The target is a tail assembly protein, or possibly one domain of it: MTKQTTVVRMVHIRQAKMCSSGAREFFARHELDWQDFLKNGIDAEALRKTGDAMALKVVKVAENGR

The starting binder is an antibody Fv, with heavy and light variable domains: VH: QVQLQESGPGLVKPSETLSLTCTVSGGSDSLGYGLRGWIRQPPGKGLEWIGSIRHDGSTYYNPSLKSRVTISVDTSKNQFSLKMNSMTAADTAVYYCARNPGLIWSSSTGSRSRYFAYWGQGTLVTVSS VL: QSALTQPPSVSGAPGQRVAISCTGSSAVNLGRQPVHWYQQLPRTAPKLLIYGISRRPSGVPDRFSGSQSGTSASLVITGLQPEDEADYFCQSGLNDSTPAVFGTGTKVTVL

Predicted starting complex, target first:
Amino acid sequence: MTKQTTVVRMVHIRQAKMCSSGAREFFARHELDWQDFLKNGIDAEALRKTGDAMALKVVKVAENGR
Amino acid sequence: QVQLQESGPGLVKPSETLSLTCTVSGGSDSLGYGLRGWIRQPPGKGLEWIGSIRHDGSTYYNPSLKSRVTISVDTSKNQFSLKMNSMTAADTAVYYCARNPGLIWSSSTGSRSRYFAYWGQGTLVTVSS
Amino acid sequence: QSALTQPPSVSGAPGQRVAISCTGSSAVNLGRQPVHWYQQLPRTAPKLLIYGISRRPSGVPDRFSGSQSGTSASLVITGLQPEDEADYFCQSGLNDSTPAVFGTGTKVTVL
């Protein structure tokens, strides 16, 4: 069964205190589709799988509101 | 907007090597991240992926073509290239270059994938003596 | 490599609904990979139509929809228009280091 997904969007990036240019560079570095993210968001699991500390922070914000 | 244009000879003799170049222009991303690919289509037939190259130079090839294909990138010219050895009449096709802007995730399949968002116009390559 | 299987042709009258299946095989069993779709008008390059199972790029009408269950995917065109007469290809794979695999192609004829 697919588990319930949390979708990360630009608002969560901002809530985690990241600027948009830093986020765009992160997506480029991890080869993630930036334009698709702007339009559709990205599943928190995709960010978690990067293992990146800033991505995990954003995921925590999106999942918990913190 | 990102534009791709194939260039190279339209006629290749049997047993010779095909050499094609794709020039990327426009947009803010003139050979940045993402995957560059070559796809071919024999007249009246379907699409066949030949291979792809990442920004770091890593290559991935169709296993059925791997022994005779080389894809390379020239970042100073915003170009990537295809060489295919030992051409035969069966290799007559329209050759397309294409670009993927990055991986997408699908929660319903639990996996990630790439698609080709931008395509060149295609160039017909005929293999004939 | 092997292709994903599509019906060779489907047809419908203007305004009708057509569906195109795309199924994997043991040789192209890339697991549960999302499928993408391309439209190819006569004598033109393929154009992205649907990606990530069901996502539409800007400019693609909402009468085009995609779905996927198991190893089978479907492209549905509702409200069929004469300009939809084209070849349609599915594609899967192309994650990390895996090969891209295209479907065999389906010709849509508008009656």
């Amino acid at each position: 069964m697919t588990k319930q997904t949390t979708v990360v969007r630009m608002v969560h990036i901002r809530q985690a205190k990241m600027c948009s240019s830093g986020a765009r560079e992160f997506f480029a570095r991890h080869e993630l589709d930036w334009q698709d993210f702007l339009k559709n968001g990205i599943d928190a699991e995709a960010l978690r799988k990067t293992g990146d500390a800033m991505a995990l922070k954003v995921v925590k914000v999106a999942e918990n509101g913190r | 907007q990102v534009q791709l244009q194939e260039s190279g000879p339209g006629l290749v003799k049997p047993s010779e090597t095909l050499s094609l170049t794709c020039t990327v222009s426009g947009g803010s991303d003139s050979l940045g991240y993402g995957l560059r690919g070559w796809i071919r289509q024999p007249p009246g037939k379907g699409l066949e992926w030949i291979g792809s190259i990442r920004h770091d130079g890593s290559t991935y090839y169709n296993p059925s073509l791997k022994s005779r294909v080389t894809i390379s990138v020239d970042t100073s010219k915003n170009q990537f290239s295809l060489k295919m050895n030992s051409m035969t009449a069966a290799d007559t096709a329209v050759y397309y270059c294409a670009r993927n802007p990055g991986l997408i995730w699908s929660s319903s399949t639990g996996s990630r994938s790439r698609y080709f968002a931008y395509w060149g116009q295609g160039t017909l390559v005929t293999v004939s003596s | 490599q092997s292709a994903l299987t599509q019906p060779p042709s489907v047809s419908g009258a203007p305004g009708q609904r057509v569906a195109i299946s795309c199924t994997g095989s043991s040789a192209v069993n890339l697991g549960r990979q999302p499928v993408h779709w391309y439209q190819q008008l006569p004598r033109t390059a393929p154009k992205l139509l649907i990606y990530g199972i069901s996502r539409r790029p800007s400019g693609v009408p909402d009468r085009f929809s995609g779905s996927q269950s198991g190893t089978s995917a479907s492209l549905v065109i509702t409200g069929l228009q004469p300009e939809d007469e084209a070849d349609y290809f599915c594609q899967s794979g192309l994650n990390d280091s895996t090969p891209a695999v295209f479907g065999t192609g389906t010709k849509v004829t508008v009656l």

The site is largely acidic. A target loop carrying E31, L32 and D33 lies against the antibody's heavy CDR3 loop, which also reaches target D43, E45, A46 and K49. The light chain meets a helical stretch bearing target D36, K39 and N40.

Antibody residues are labelled heavy or light and numbered sequentially along each chain, not by an antibody numbering scheme. All structures and effects on binding here are computed predictions, not measurements. Each design is made from the baseline, the best sequence so far, and compared with it.

## Design 1: heavy H55Y

Q: Heavy H55, in CDR2, rests against target E31. What does H55Y do?

A: Predicted binding is essentially unchanged, so the starting sequence remains the baseline. Tyrosine leans on E31 as histidine does, suggesting that either ring can supply this contact.

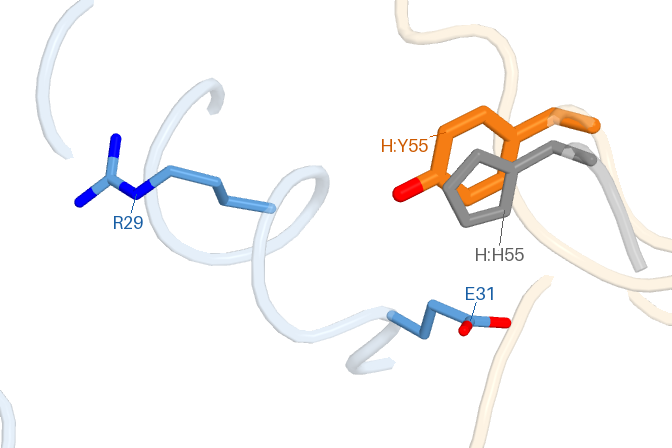
Heavy H55Y near target R29 and E31, with the old side chain gray, the new one orange and target residues blue. The close-ups each come from a single predicted structure, whose polar contacts are dashed; the discussion ignores those that don't recur across predictions.

## Design 2: heavy I104F

Q: Heavy I104, in CDR3, sits against target D33 and D36. How does the larger, aromatic replacement I104F fare?

A: It reduces predicted binding and is dropped. Phenylalanine only grazes D36, and neighbouring heavy L103 loses its backbone hydrogen bond to D33. New hydrogen bonds from heavy S28 to target R24 and heavy Y33 to target E25 do not compensate. The ring probably fits less well than isoleucine and shifts the loop.

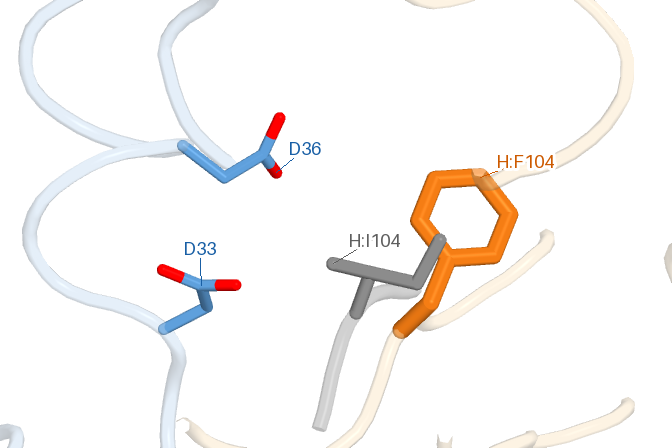
Heavy I104F beside target D33 and D36.

## Design 3: heavy G102L

Q: Heavy G102, in CDR3, makes faint contact with target E31, L32 and D33. What happens when G102L gives it a side chain?

A: Predicted binding is sharply reduced, and glycine stays. The antibody can no longer be placed reliably on the target. Leucine may crowd this close approach, or the loop may need a backbone shape that glycine adopts more easily.

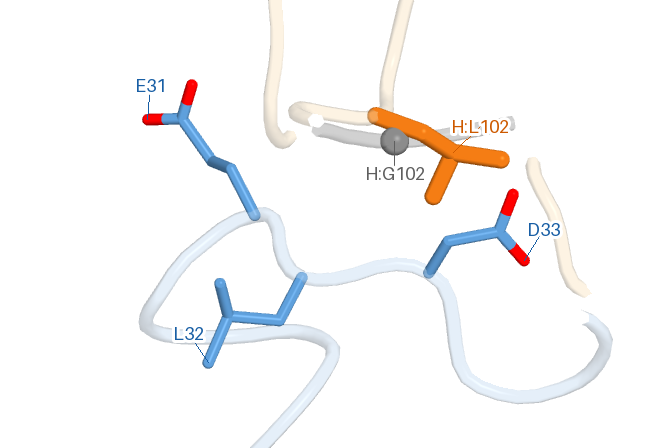
Heavy G102L with target E31, L32 and D33.

## Design 4: heavy R54E/I104K

Q: Heavy R54, in CDR2, forms a salt bridge with target E31, while heavy I104 contacts target D33 and D36. What comes of R54E/I104K?

A: The pair greatly reduces predicted binding, and neither replacement is kept. The modelled arrangement is too uncertain to read. Glutamate could repel E31, and lysine could lose isoleucine's snug fit despite the nearby acids, but their effects cannot be separated.

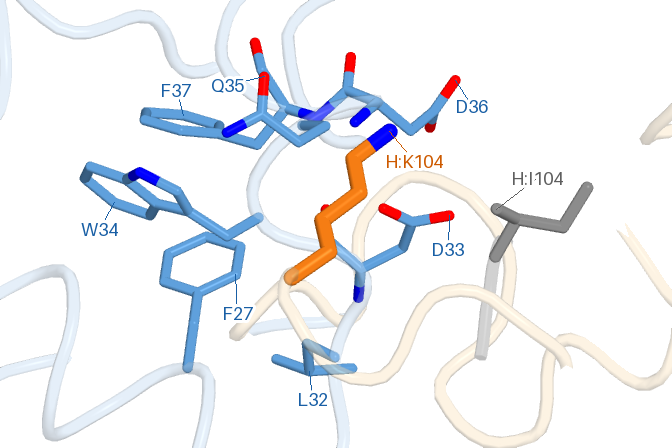
Heavy I104K laid onto the earlier design's pose, among target residues including D33 and D36.

## Design 5: heavy R114Y

Q: Heavy R114, in CDR3, also makes a salt bridge with target E31. What is the effect of R114Y?

A: Predicted binding is much reduced, so arginine remains. No dependable pose emerges. The likely cause is the lost charge pairing, since tyrosine can donate a hydrogen bond but cannot balance a glutamate's negative charge.

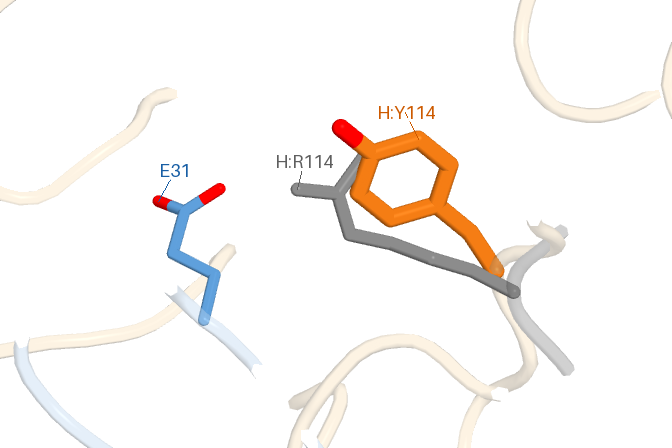
Heavy R114Y next to target E31.

## Design 6: heavy L103P

Q: The backbone of heavy L103 hydrogen-bonds to the backbone of target E31 and D33. How does this part of CDR3 respond to L103P?

A: With a large reduction in predicted binding, and the replacement is discarded. The new contacts are uncertain. Proline removes the leucine side chain, constrains the backbone and has no amide hydrogen to donate, any of which could upset the pairing between the loops.

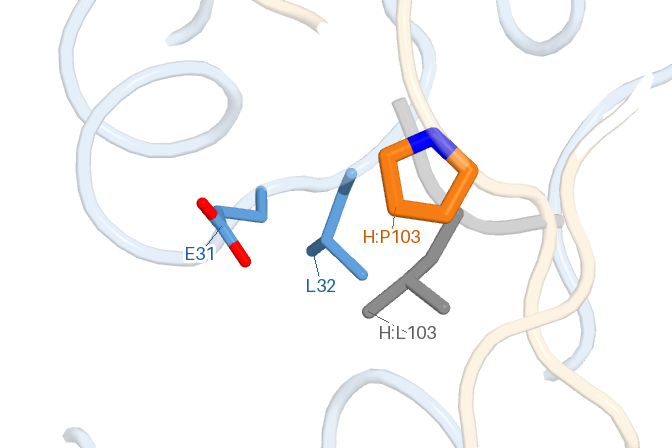
Heavy L103P alongside target E31 and L32.

## Design 7: light P57T

Q: Light P57, in CDR2, just brushes target K39. Does P57T make a difference?

A: Yes, predicted binding is reduced, and proline is retained. Threonine touches K39 just as lightly, so the contacts do not explain the result. Proline's rigidity may help position adjacent light R56, whose backbone hydrogen-bonds to K39.

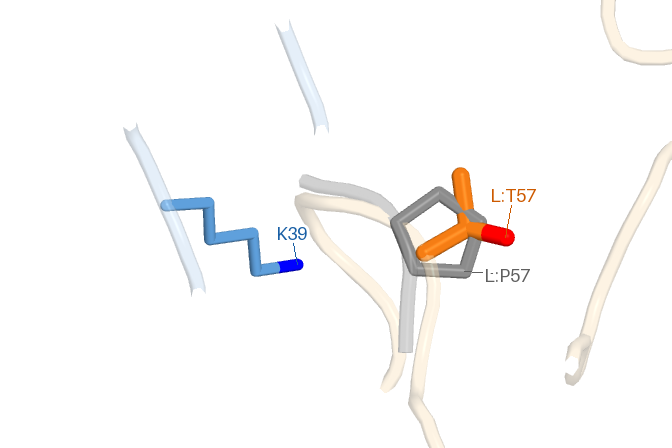
Light P57T near target K39.

## Design 8: light Y51E

Q: Light Y51, a framework residue, lies against target D36 and hydrogen-bonds to both D36 and N40. What follows from Y51E?

A: Predicted binding is strongly reduced, and the baseline stays as it is. The complex has no trustworthy geometry. Glutamate removes the ring and brings a negative charge toward D36, which probably turns a favorable contact into repulsion.

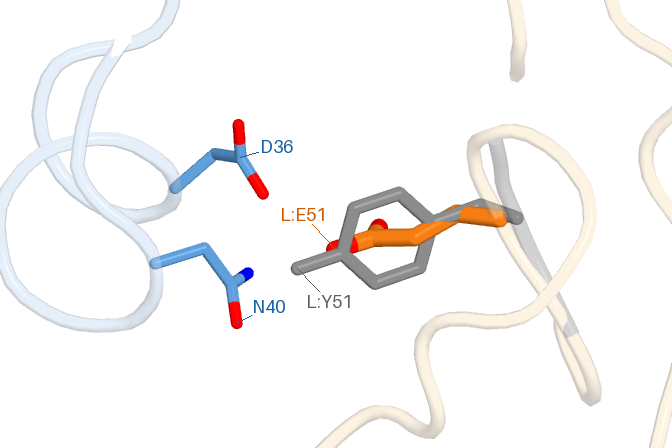
Light Y51E laid onto the earlier design's pose, with target D36 and N40.

## Design 9: heavy Y33R

Q: Heavy Y33, in CDR1, leans on target A28 in a helix. Where does Y33R lead?

A: Predicted binding is improved, and Y33R enters the baseline. Arginine rests on the same A28, so the contacts offer no clear explanation. A positive charge may suit the acidic surroundings, or removing the tyrosine ring may itself help.

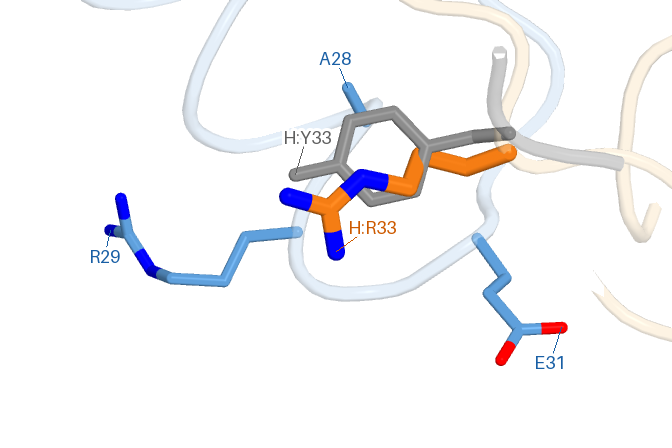
Heavy Y33R with target A28, R29 and E31.

## Design 10: heavy R112Y

Q: Heavy R112, in CDR3, has no consistent contact with the target. What does R112Y change?

A: It improves predicted binding and is carried forward with heavy Y33R. Tyrosine settles against target L32, A46 and K49 and hydrogen-bonds to the backbone of A46, while heavy H55 eases away from target E31. The gain plausibly comes from covering a nonpolar patch, including the carbon stem of K49, with a ring whose hydroxyl can also find a partner.

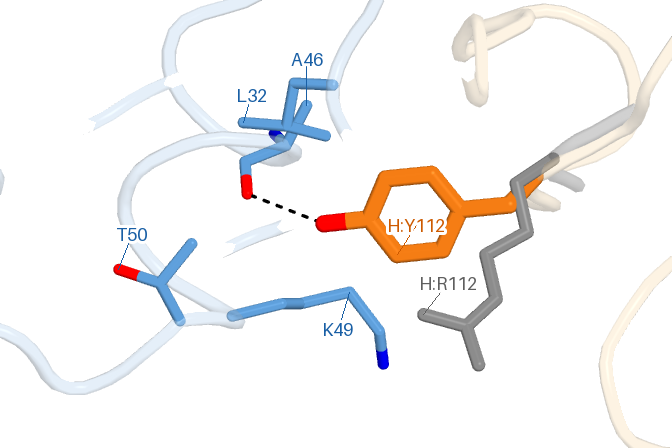
Heavy R112Y among target L32, A46, K49 and T50.

## Design 11: heavy L103H

Q: In this baseline, heavy L103 presses against target E31 as well as pairing with the backbone of E31 and D33. How does L103H compare?

A: Predicted binding is severely reduced, so leucine stays. The antibody's placement becomes unreliable. Histidine has the amide hydrogen that proline lacks, yet both fare badly, which suggests that leucine's shape or nonpolar character helps hold the backbone pairing in place.

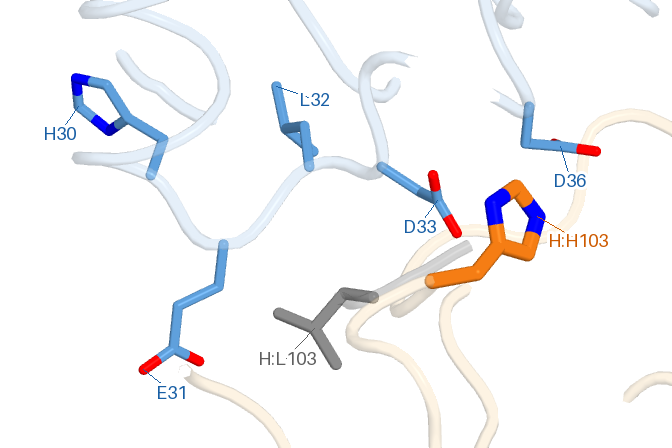
Heavy L103H near target H30, E31, L32, D33 and D36.

## Design 12: heavy R114Y

Q: Heavy R114 still forms its salt bridge with target E31. What does R114Y do with heavy Y33R/R112Y in place?

A: Once more, predicted binding is greatly reduced and the replacement is dropped. This time the contacts can be read: tyrosine only skims E31, and light Y51 loses its hydrogen bond to target N40. Closer contact of heavy R54 with E31 and heavy L103 with target L32 does not make up the difference. Both results point to a need for the salt bridge.

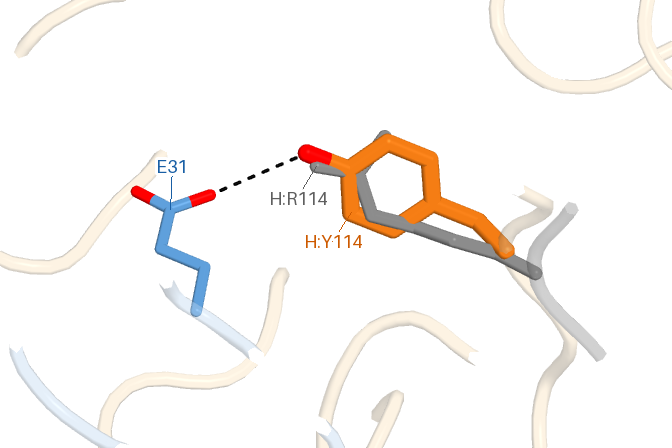
Heavy R114Y beside target E31.

## Design 13: heavy S28K/R33G

Q: In CDR1, heavy S28 grazes target R24 and heavy R33 rests on target A28. What is the result of S28K/R33G?

A: Predicted binding is about the same, and the baseline keeps S28 and R33. Lysine finds no lasting partner, glycine makes only slight contact with target A28 and E31, and light D96 comes near the similarly charged E31. Arginine may therefore be dispensable at heavy position 33, although the added lysine could be masking its loss.

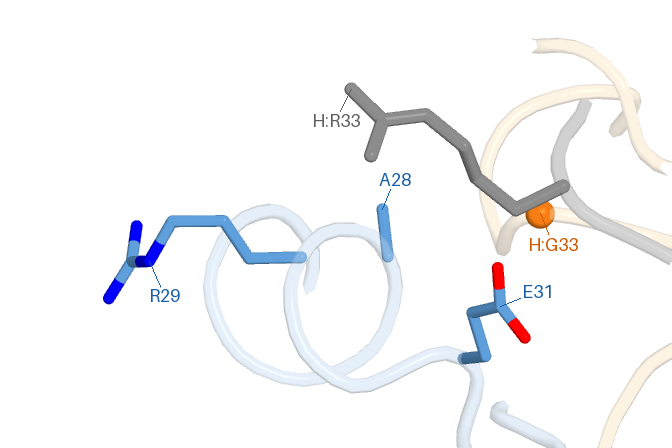
Heavy R33G with target A28, R29 and E31.

## Design 14: heavy N100S/W105Y

Q: In CDR3, heavy N100 makes no regular target contact, while heavy W105 lies across target D43, E45, A46 and K49 and hydrogen-bonds to D43. How does N100S/W105Y fare?

A: Predicted binding is improved, and both replacements join the baseline. Tyrosine covers the same residues without the D43 hydrogen bond, and serine has no steady partner on the target. Elsewhere, heavy L103 gains contact with target L32, and the backbone of heavy G110 hydrogen-bonds to K49. Smaller side chains may let the loop seat better, but neither replacement can be credited alone.

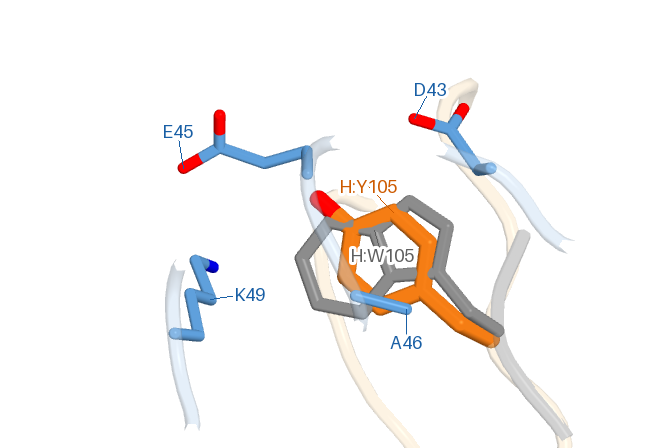
Heavy W105Y against target D43, E45, A46 and K49.

## Design 15: heavy H55Y

Q: Heavy H55 now has only glancing contact with target E31. What does H55Y do in this setting?

A: It leaves predicted binding effectively unchanged and is not adopted. Tyrosine's contact with E31 is equally faint. Similar results on different baselines suggest that this position has little preference between the rings.

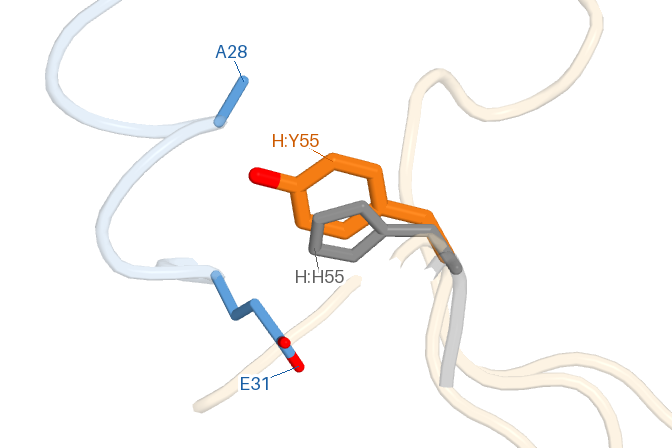
Heavy H55Y near target A28 and E31.

## Design 16: heavy L31G

Q: Heavy L31, in CDR1, lightly touches target E25 and A28. What happens when L31G removes its side chain?

A: There is no appreciable change in predicted binding, and the baseline keeps leucine. Glycine has no persistent contact with the target, so leucine's light touch probably contributes little.

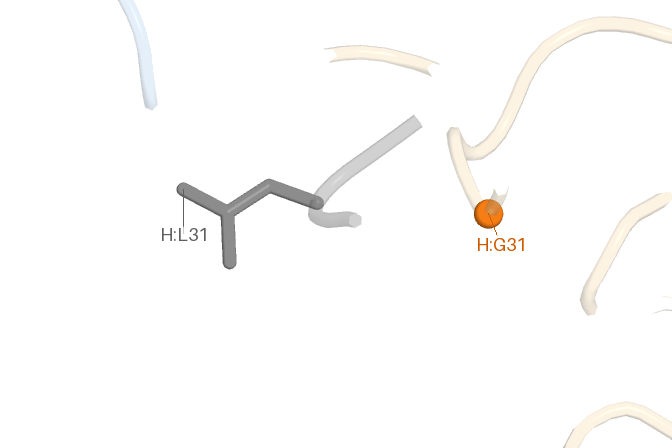
Heavy L31G, with the old binder laid onto the new pose and no target residue close enough to draw.

## Design 17: light Y51E

Q: Light Y51 still rests on target D36 and hydrogen-bonds to D36 and N40. How does Y51E play out alongside the revised heavy chain?

A: Predicted binding is again sharply reduced, and tyrosine stays. Glutamate sits close to the negative D36, supporting repulsion as the explanation. The disturbance also appears to spread: heavy I104 loses contact with target D33, and light R56 loses its backbone hydrogen bond to target K39.

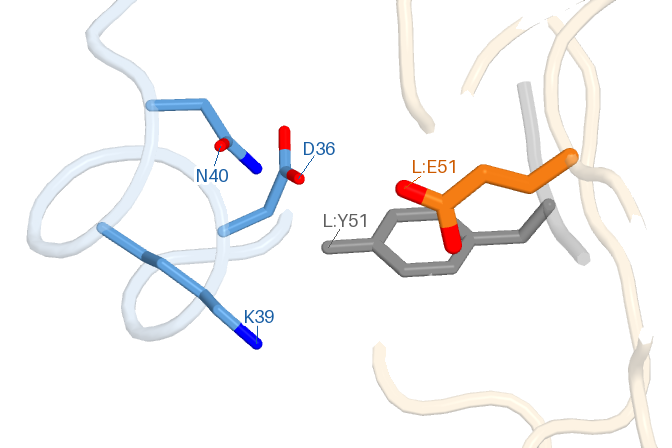
Light Y51E with target D36, K39 and N40.

## Design 18: heavy Y115R

Q: Heavy Y115, in CDR3, hydrogen-bonds to target D33. What does Y115R bring?

A: Reduced predicted binding, so it is set aside. Arginine does form a salt bridge with D33, but heavy L103 loses its contact with target L32. Tyrosine's ring may support the local fit in a way that a flexible, charged side chain cannot.

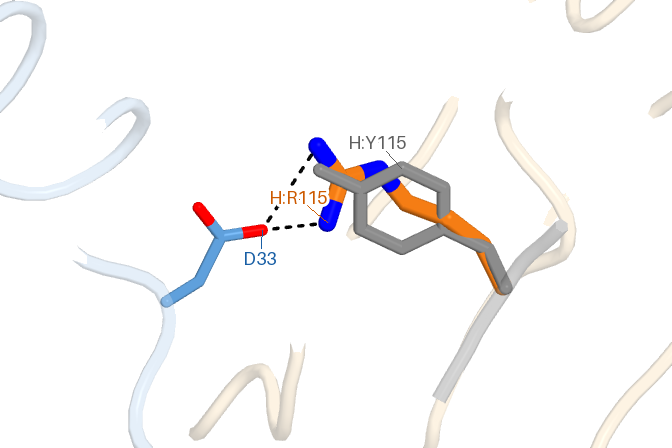
Heavy Y115R next to target D33.

## What this target wants

The best design overall carries heavy Y33R/N100S/W105Y/R112Y with the original light chain: VH: QVQLQESGPGLVKPSETLSLTCTVSGGSDSLGRGLRGWIRQPPGKGLEWIGSIRHDGSTYYNPSLKSRVTISVDTSKNQFSLKMNSMTAADTAVYYCARSPGLIYSSSTGSYSRYFAYWGQGTLVTVSS VL: QSALTQPPSVSGAPGQRVAISCTGSSAVNLGRQPVHWYQQLPRTAPKLLIYGISRRPSGVPDRFSGSQSGTSASLVITGLQPEDEADYFCQSGLNDSTPAVFGTGTKVTVL

Its predicted binding is greatly improved over the start, and its interface is modelled with confidence.

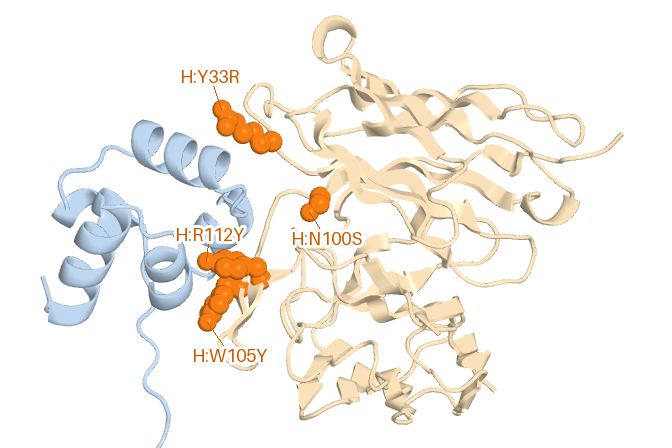
The whole final complex, with the target pale blue, the binder pale orange and side chains that differ from the start as orange spheres.

The predictions favor a heavy CDR3 that fits closely along target E31 to D33, with glycine at heavy 102, leucine at 103 and isoleucine at 104. Around that core, they favor keeping the salt bridges to the target's acids. The evidence is clearest for heavy R114 with target E31. Heavy R54 is replaced only as part of a pair, and light R55, which pairs with target D36, is untested.

Tyrosine is favored where a ring or hydroxyl can meet the surface: heavy Y112 at target L32, A46 and K49, heavy Y115 at target D33, and light Y51 at target D36 and N40. Heavy Y105 suits the patch from target D43 to K49, at least together with heavy S100. Heavy position 33 does better with arginine than tyrosine, while heavy 31 and 55 tolerate the replacements tried.

The predictions argue against extra bulk at heavy 102 or 104, proline or histidine at heavy 103, threonine in place of light P57, and an acid facing target D36. Even on this acidic site, they do not favor a new salt bridge when it comes with a poorer fit around the central loop.